The target is the UPF0146 protein OE_4661R from Halobacterium salinarum. Its site consists mostly of loops, with small contributions from helix and strand, and the binder was an antibody Fv.

Target sequence: MTQPPTVAAVLAAHSRVVEVGIGARPDVAAALAERGCAVTATDIEACTVPETVRFVRDDVTDPERAVYEAADAVYALRCPPELQRAVVDVAGAVGAACYLTTLGGEPVVVPVSERRTVASGALFVARDA

Starting antibody: VH: QVQLQESGPGLVKPSETLSLTCTVSGFSLGISQAHWVRQAPGKGLEWLGVIDSDGYTEYNTPFTSRLTISVDTSKNQFSLKLSSVTAADTAVYYCARADQGSFDHWGQGTLVTVSS VL: EIVLTQSPDFQSVTPKEKVTITCRASQSYDHIVHWYQQKPDQSPKLLIKHASTLQSGIPSRFSGSGSGTDFTLTINSLEAEDAATYYCQQGGGGAWTFGQGTKLEIK

In silico complex, binder last:
């Protein structure tokens, strides 16, 4: 049985990425940086990230556009339903692709063009670039 | 076909730890999460918590100090431990899988009685 | 947390009647309600997902509707086997919650 790709393996097709809501789990961002991506991580609270990842405090529901402006993709992991539209909107504003994962089978409440199988479950393509 | 089955002791003494296992089988999609839900006799359904395939957990607020959910991917098993139990924890305990916000697969449930 | 309130708590019903059960969410965010049937000593069974989508294998006499904060489960032409407790549920907003349940009995 062929193993599905990791989230990082799928997202590594993009050169410049922003993770929204990194929290205490920088593992995907770190893996993307190891693969050569320029990675920015955001959260409403200060978070510790690897030296290879740039951190910016930002609230995606009231975003600072400069944080996202050069991104090829914006993604949010375990994104609660109430934040999904804000993530899609900021990606759309800057012309970036948008990817989401959800916790525990929580609903995706934004339009999705594709549901990809990844090692950790489902990766939803909310916006193609 | 996805199947979930709960197992564990049916009787637990007050102040001790309730411990259950959910075994998942027949899975055409990867096992990515398990939820625990309980039902006290004659009462409604109460969500306890969830664990993701990465081990990330989320617990219903009343249980955050007493509940631990864990996963053993080598055995396709998810576990629940509820510490410091009282008679109020007597219930049928279910494990379940959610997809897009609904619980589409449930275990058969196992009754756990808290009694001295 | 989204609180789901069902109505009625209990209803005694004659076979072949139409039954309506309501579920009100304490706040709205998109199409979040699902419906379950539970018979005595059995696990809950998914009937309707996403407010109105009938789960495979469920008889067409069951239907769901609603949006925002108000949702309805309808059983057209009730059968004896439909005696059960019915729950609405949502899985979002940080916590997973169920309505308190509606018990249907056959007269």
């Amino acid at each position: 049985m062929t193993q599905p790709p990791t989230v990082a393996a799928v997202l590594a097709a993009h050169s410049r990425v922003v993770e929204v809501g990194i929290g205490a789990r920088p593992d995907v961002a770190a893996a993307l940086a190891e693969r050569g991506c320029a990675v920015t991580a955001t959260d409403i609270e200060a978070c510790t990230v690897p030296e290879t990842v740039r951190f910016v405090r930002d609230d995606v529901t009231d975003p600072e556009r400069a944080v996202y402006e050069a991104a090829d993709a914006v993604y949010a992991l375990r994104c609660p339903p109430e934040l999904q539209r804000a993530v899609v909107d900021v990606a759309g504003a800057v012309g970036a692709a948008c990817y989401l994962t959800t916790l525990g089978g929580e609903p995706v409440v934004v339009p999705v063009s594709e549901r990809r199988t990844v090692a950790s479950g489902a990766l939803f393509v909310a916006r193609d670039a | 076909q996805v199947q979930l089955q709960e197992s564990g002791p049916g009787l637990v003494k007050p102040s001790e730890t309730l411990s259950l296992t959910c075994t998942v089988s027949g899975f055409s999609l990867g096992i990515s999460q398990a939820h625990w839900v309980r039902q006290a006799p004659g009462k409604g359904l109460e969500w306890l918590g969830v664990i993701d395939s990465d081990g990330y957990t989320e617990y219903n607020t009343p249980f955050t100090s007493r509940l631990t959910i864990s996963v053993d991917t080598s055995k396709n098993q998810f576990s629940l431990k509820l510490s410091s139990v009282t008679a109020a924890d007597t219930a049928v305990y279910y494990c379940a899988r959610a997809d897009q916000g609904s619980f589409d697969h449930w275990g058969q449930g196992t009754l756990v009685t808290v009694s001295s | 947390e989204i609180v789901l309130t069902q109505s009625p708590d209990f209803q005694s019903v004659t076979p072949k009647e139409k039954v309506t059960i309501t579920c009100r969410a304490s706040q709205s965010y998109d199409h979040i309600v699902h419906w379950y049937q539970q018979k005595p000593d059995q696990s809950p069974k998914l009937l309707i997902k996403h407010a109105s989508t009938l789960q495979s294998g469920i008889p067409s006499r069951f239907s769901g509707s609603g949006s925002g904060t108000d949702f309805t489960l309808t059983i057209n032409s009730l059968e004896a086997e439909d005696a059960a407790t019915y729950y609405c549920q949502q899985g979002g907003g940080g916590a997973w919650t169920f309505g308190q349940g509606t018990k249907l009995e056959i007269k």

All structures and effects on binding described here came from computer prediction, not from experiments. Numbering runs sequentially along each chain. Antibody residues are marked heavy or light, and all others belong to the target.

The starting antibody sat over the target loop from Leu103 to Glu106, with heavy-chain aspartates pairing with target Arg25, Arg78 and Arg115. Each mutant was made from and compared with the best design so far, called the reference.

## Mutant 1: heavy 33 and 56

Heavy glutamine 33, which rested on Gly104, was changed to threonine, and heavy tyrosine 56, against Arg78 and Leu103, to tryptophan. The mutant ranked far worse. No reliable pose emerged, so contacts could not explain why.

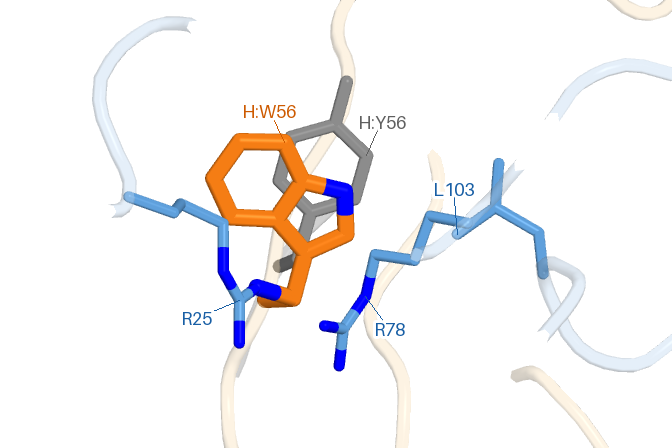
Heavy tyrosine 56 (gray) to tryptophan (orange), with target Arg25, Arg78 and Leu103 in blue. Dashes in these pictures mark polar contacts in a single prediction; the description keeps to bonds found in a majority of the models.

## Mutant 2: light 30 and 94

Light aspartate 30 went to tyrosine and light glycine 94 to lysine. The originals only grazed Val109 and Glu106, respectively. Predicted affinity decreased sharply, and the complex was too uncertain to blame either change.

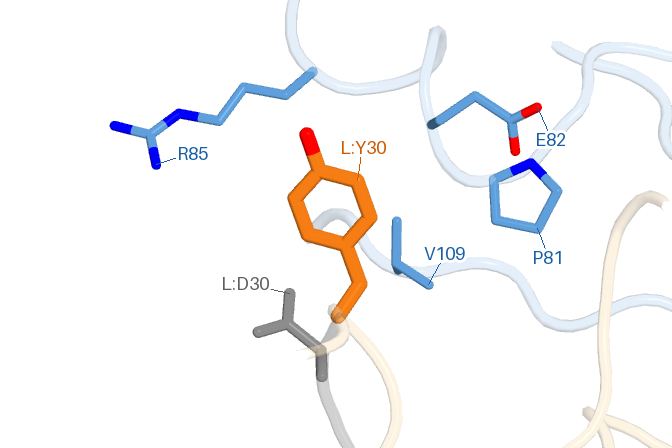
Light aspartate 30 to tyrosine, with target Pro81, Glu82, Arg85 and Val109.

## Mutant 3: heavy 56 and light 91

Heavy tyrosine 56, on Arg78 and Leu103, changed to lysine, and light glycine 91, brushing Pro107, to phenylalanine. The ranking hardly moved. In a shifted pose, the phenylalanine covered Pro81, Glu106 and Pro107, while the lysine brought positive charge close to Arg78. Added packing and repulsion may have cancelled out.

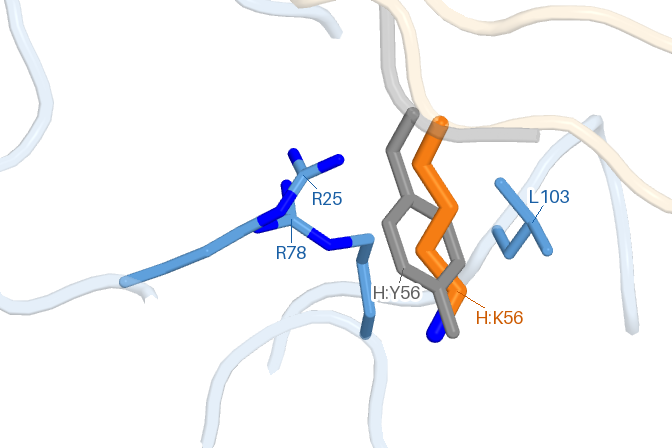
Heavy tyrosine 56 to lysine, with target Arg25, Arg78 and Leu103.

## Mutant 4: heavy 58 and 100

Heavy glutamate 58, lying against Leu103, went to arginine. Heavy glutamine 100, whose backbone hydrogen-bonded to that of Gly105, went to glutamate. This was a better predicted binder and became the reference.

Both residues kept those contacts and added salt bridges, heavy Arg58 with Glu106 and heavy Glu100 with Arg115. Nearby, heavy Tyr56 traded Leu103 for Arg25. Reversing a negative charge near Glu106 plausibly helped, though neither change was tested alone.

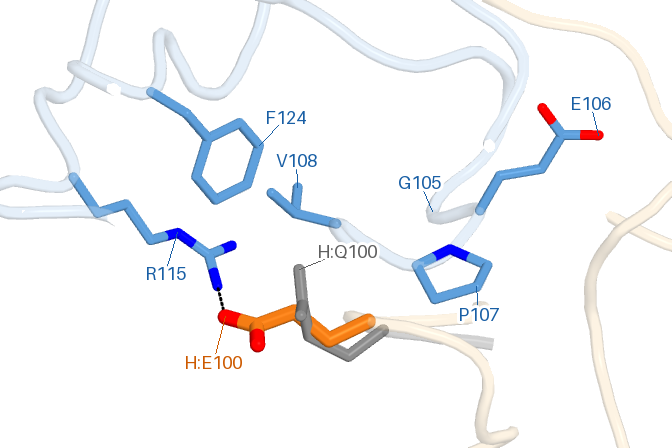
Heavy glutamine 100 to glutamate, with target Gly105 through Val108, Arg115 and Phe124.

## Mutant 5: heavy 56 and light 29

Heavy tyrosine 56, now against Arg25 and Arg78, changed to leucine, and light tyrosine 29, skimming Pro81, to phenylalanine. Predicted affinity decreased. The leucine reached only Arg78, the phenylalanine had no stable partner, and heavy Val50 lost Leu103. Thinner packing here may have outweighed new contacts around Ser120 and Gly121.

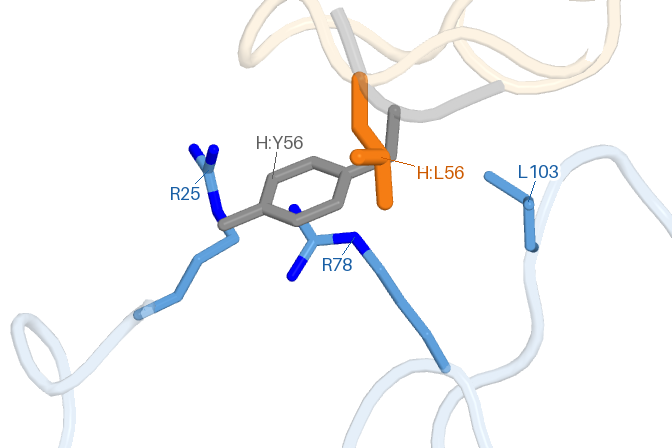
Heavy tyrosine 56 to leucine, with target Arg25, Arg78 and Leu103.

## Mutant 6: heavy 57 and light 29

Heavy threonine 57 and light tyrosine 29, in faint contact with Leu103 and Pro81 respectively, both went to isoleucine. Predicted affinity held about level. Heavy Ile57 still only grazed Leu103 and light Ile29 made no lasting contact, suggesting that both positions were peripheral.

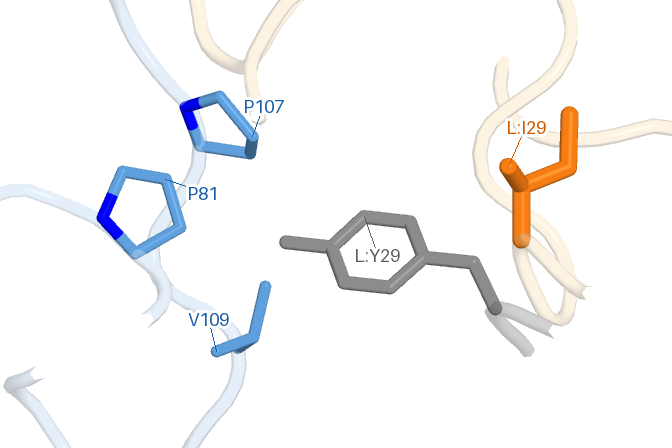
Light tyrosine 29 to isoleucine, with target Pro81, Pro107 and Val109.

## Mutant 7: light 93 and 94

Light glycine 93, just reaching Glu82, changed to histidine, and light glycine 94, just reaching Glu106, to lysine. The mutant ranked about the same. Both new residues merely brushed Glu82, probably too loosely to matter. The heavy chain's salt bridges to Arg115 disappeared without an evident net cost.

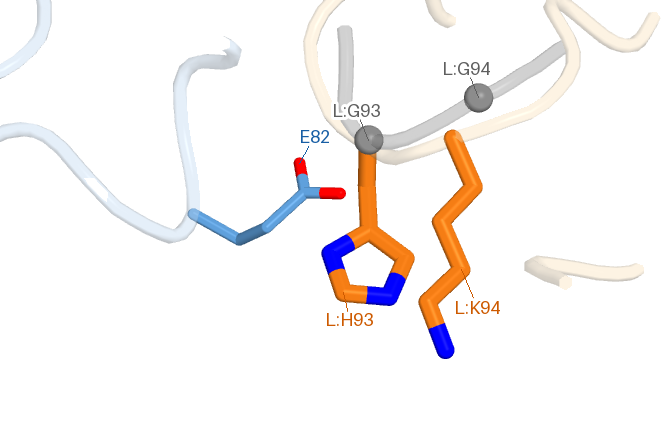
Light glycine 93 to histidine and light glycine 94 to lysine, with target Glu82.

## Mutant 8: heavy 33 and 56

Heavy glutamine 33, on Gly104, went to asparagine, and heavy tyrosine 56, on Arg25 and Arg78, to aspartate. The result was a comparable predicted binder. The asparagine retained Gly104 and the aspartate formed salt bridges with both arginines. However, heavy Asp52 lost its bridge to Arg78 and packing on Leu103 thinned, which may have offset the gain.

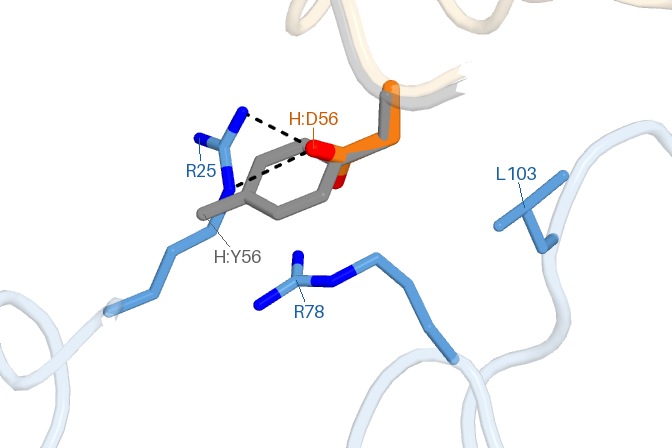
Heavy tyrosine 56 to aspartate, with target Arg25, Arg78 and Leu103.

## Mutant 9: heavy 32 and 56

Heavy serine 32, glancing off Ser120, changed to glutamine, while heavy tyrosine 56, against Arg25 and Arg78, changed to glutamate. This was a far poorer predicted binder. The glutamate touched both arginines but bridged only to Arg25, the glutamine found no steady partner, and heavy Val50 left Leu103. These differences did not readily explain so large a drop.

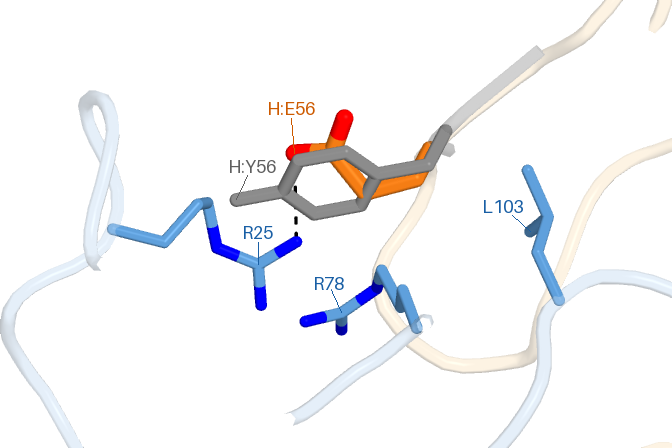
Heavy tyrosine 56 to glutamate, with target Arg25, Arg78 and Leu103.

## Mutant 10: heavy 56 and light 96

Heavy tyrosine 56, beside the same arginines, went to aspartate, and light tryptophan 96, covering Gly105 and Glu106, to phenylalanine. Predicted affinity was essentially unchanged. The smaller ring kept only Glu106. The aspartate again bridged to both arginines, but heavy Asp52 and Asp54 lost their bridges to Arg78, as though the acids competed for it.

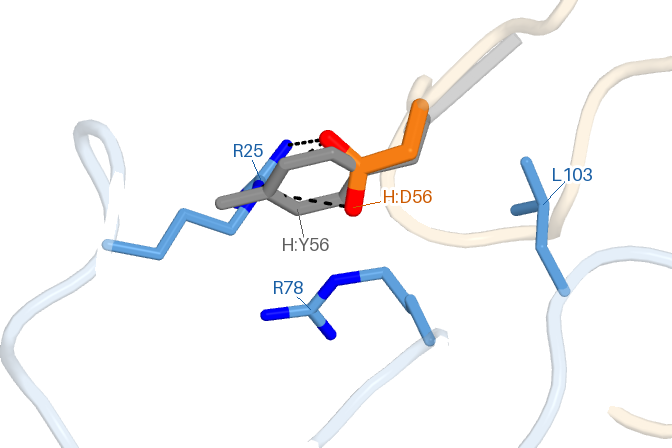
Heavy tyrosine 56 to aspartate, shown with target Arg25, Arg78 and Leu103.

## Mutant 11: heavy 50 and 98

Heavy valine 50, against Leu103, changed to phenylalanine, and heavy alanine 98, grazing Gly104 and Gly105, to leucine. The pair was expected to hurt badly. No dependable pose was found, although larger side chains could plausibly have crowded out the target loop.

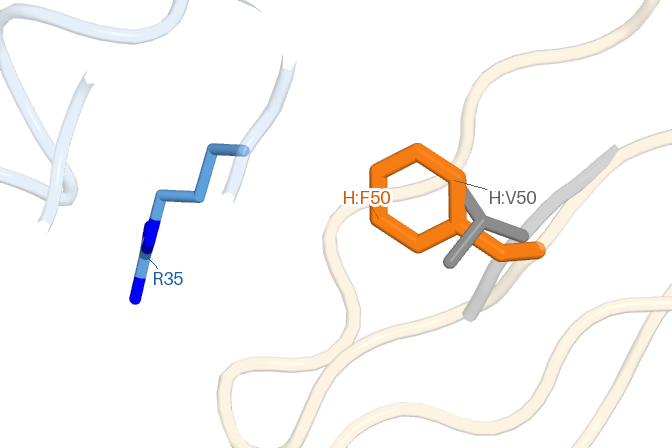
Heavy valine 50 to phenylalanine, with the old binder laid onto the new pose and target Arg35 drawn.

## Mutant 12: light 30 and 91

Light aspartate 30, which lacked a stable contact, and light glycine 91, which skimmed Glu106 and Pro107, both went to tyrosine. Predicted affinity increased slightly, making this the reference.

Light Tyr30 leaned on Val109, while light Tyr91 lay against Pro81, Glu106 and Pro107 and hydrogen-bonded to Glu106. Heavy Glu100 also gained Phe124. Aromatic rings suit proline and valine surfaces, so covering this patch probably supplied the modest gain.

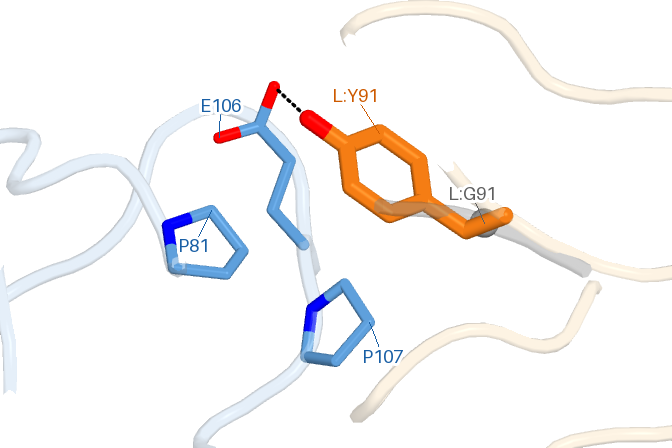
Light glycine 91 to tyrosine, with target Pro81, Glu106 and Pro107.

## Mutant 13: heavy 32 and light 91

Heavy serine 32, at the edge of Ser120 and Gly121, changed to tyrosine, and light tyrosine 91, on Pro81, Glu106 and Pro107, to tryptophan. The mutant ranked far worse and could not be placed with confidence. Excess bulk at either position was a possible cause.

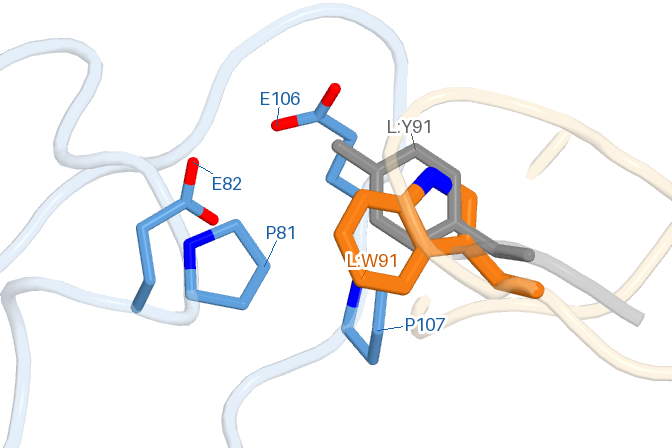
Light tyrosine 91 to tryptophan, with target Pro81, Glu82, Glu106 and Pro107.

## Mutant 14: heavy 58 and light 30

Heavy arginine 58, which touched Leu103 and paired with Glu106, went to lysine, and light tyrosine 30, on Val109, to valine. Together they were expected to make little difference. Both replacements preserved those contacts, suggesting that positive charge and nonpolar surface mattered more than the exact residues.

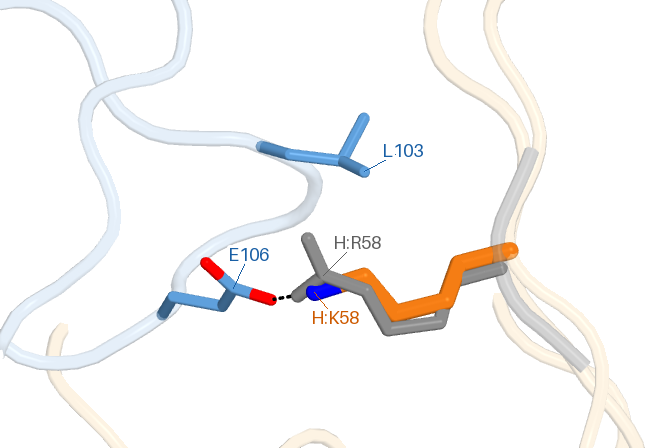
Heavy arginine 58 to lysine, with target Leu103 and Glu106.

## Mutant 15: heavy 53 and 56

Heavy serine 53, faintly touching Ser120, changed to alanine, and heavy tyrosine 56, on Arg25 and Arg78, to methionine. A poorer predicted binder resulted. The alanine had no consistent contact, while the methionine still met both arginines. A flexible, uncharged chain may suit them less than a flat ring, but the lost serine hydroxyl could also have mattered.

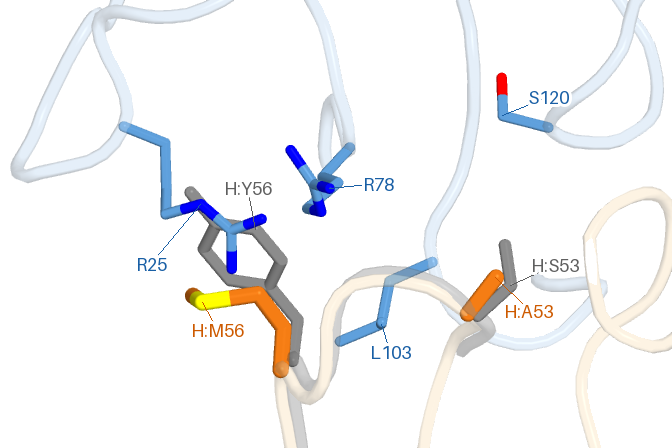
Heavy tyrosine 56 to methionine and heavy serine 53 to alanine, with target Arg25, Arg78, Leu103 and Ser120.

## Mutant 16: heavy 29 and 100

Heavy leucine 29, against Pro4, went to histidine. Heavy glutamate 100, which engaged Gly105, Arg115 and Phe124, went back to glutamine. Predicted affinity increased, and the mutant became the reference.

The histidine touched both Pro4 and Thr117. The glutamine gave up Arg115 and Phe124 but kept the backbone bond to Gly105, settled against Pro107 and hydrogen-bonded to the Val108 backbone. With heavy Asp99 already pairing with Arg115, a second acid was perhaps dispensable, though either change could have driven the gain.

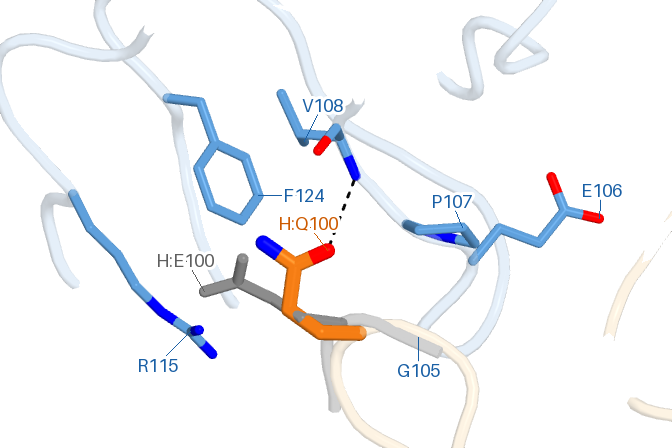
Heavy glutamate 100 to glutamine, with target Gly105 through Val108, Arg115 and Phe124.

## The final design

Mutant 16 was the best overall and ranked far better than the start, with a confidently predicted interface. It carried heavy leucine 29 to histidine, heavy glutamate 58 to arginine, light aspartate 30 to tyrosine and light glycine 91 to tyrosine.

Final antibody: VH: QVQLQESGPGLVKPSETLSLTCTVSGFSHGISQAHWVRQAPGKGLEWLGVIDSDGYTRYNTPFTSRLTISVDTSKNQFSLKLSSVTAADTAVYYCARADQGSFDHWGQGTLVTVSS VL: EIVLTQSPDFQSVTPKEKVTITCRASQSYYHIVHWYQQKPDQSPKLLIKHASTLQSGIPSRFSGSGSGTDFTLTINSLEAEDAATYYCQQYGGGAWTFGQGTKLEIK

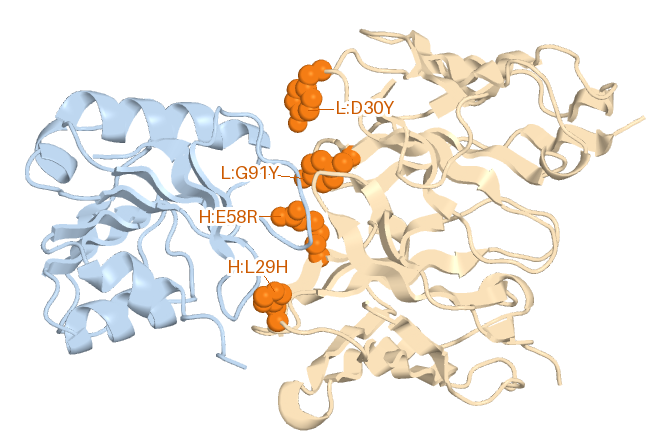
The final complex, with the target pale blue, the binder pale orange and side chains that differ from the start as orange spheres.

## What this target wants

The predictions favored a close fit around the target loop from Leu103 to Val109. Heavy His35, Gln100 and Gly101 hydrogen-bonded to its backbone, while heavy Gln33, heavy Val50 and light Trp96 packed around it.

Beside that core, they favored acids at heavy 52, 54 and 99 for Arg78 and Arg115, and arginine or lysine at heavy 58 for Glu106. The best design also had tyrosine at light 91 against Pro81 and Pro107, nonpolar surface at light 30 for Val109, and histidine at heavy 29 for Pro4 and Thr117. At heavy 56, no mutant improved on tyrosine, although those with aspartate or lysine kept level.

The combinations to avoid were added bulk at heavy 50 and 98, those enlarging heavy Ser32, and those placing tryptophan, leucine, methionine or glutamate at heavy 56. Light Tyr30 with light Lys94 also fared badly, yet each was tolerated in another mutant. Because changes always came in pairs, these predicted preferences are firmer for combinations than for single residues.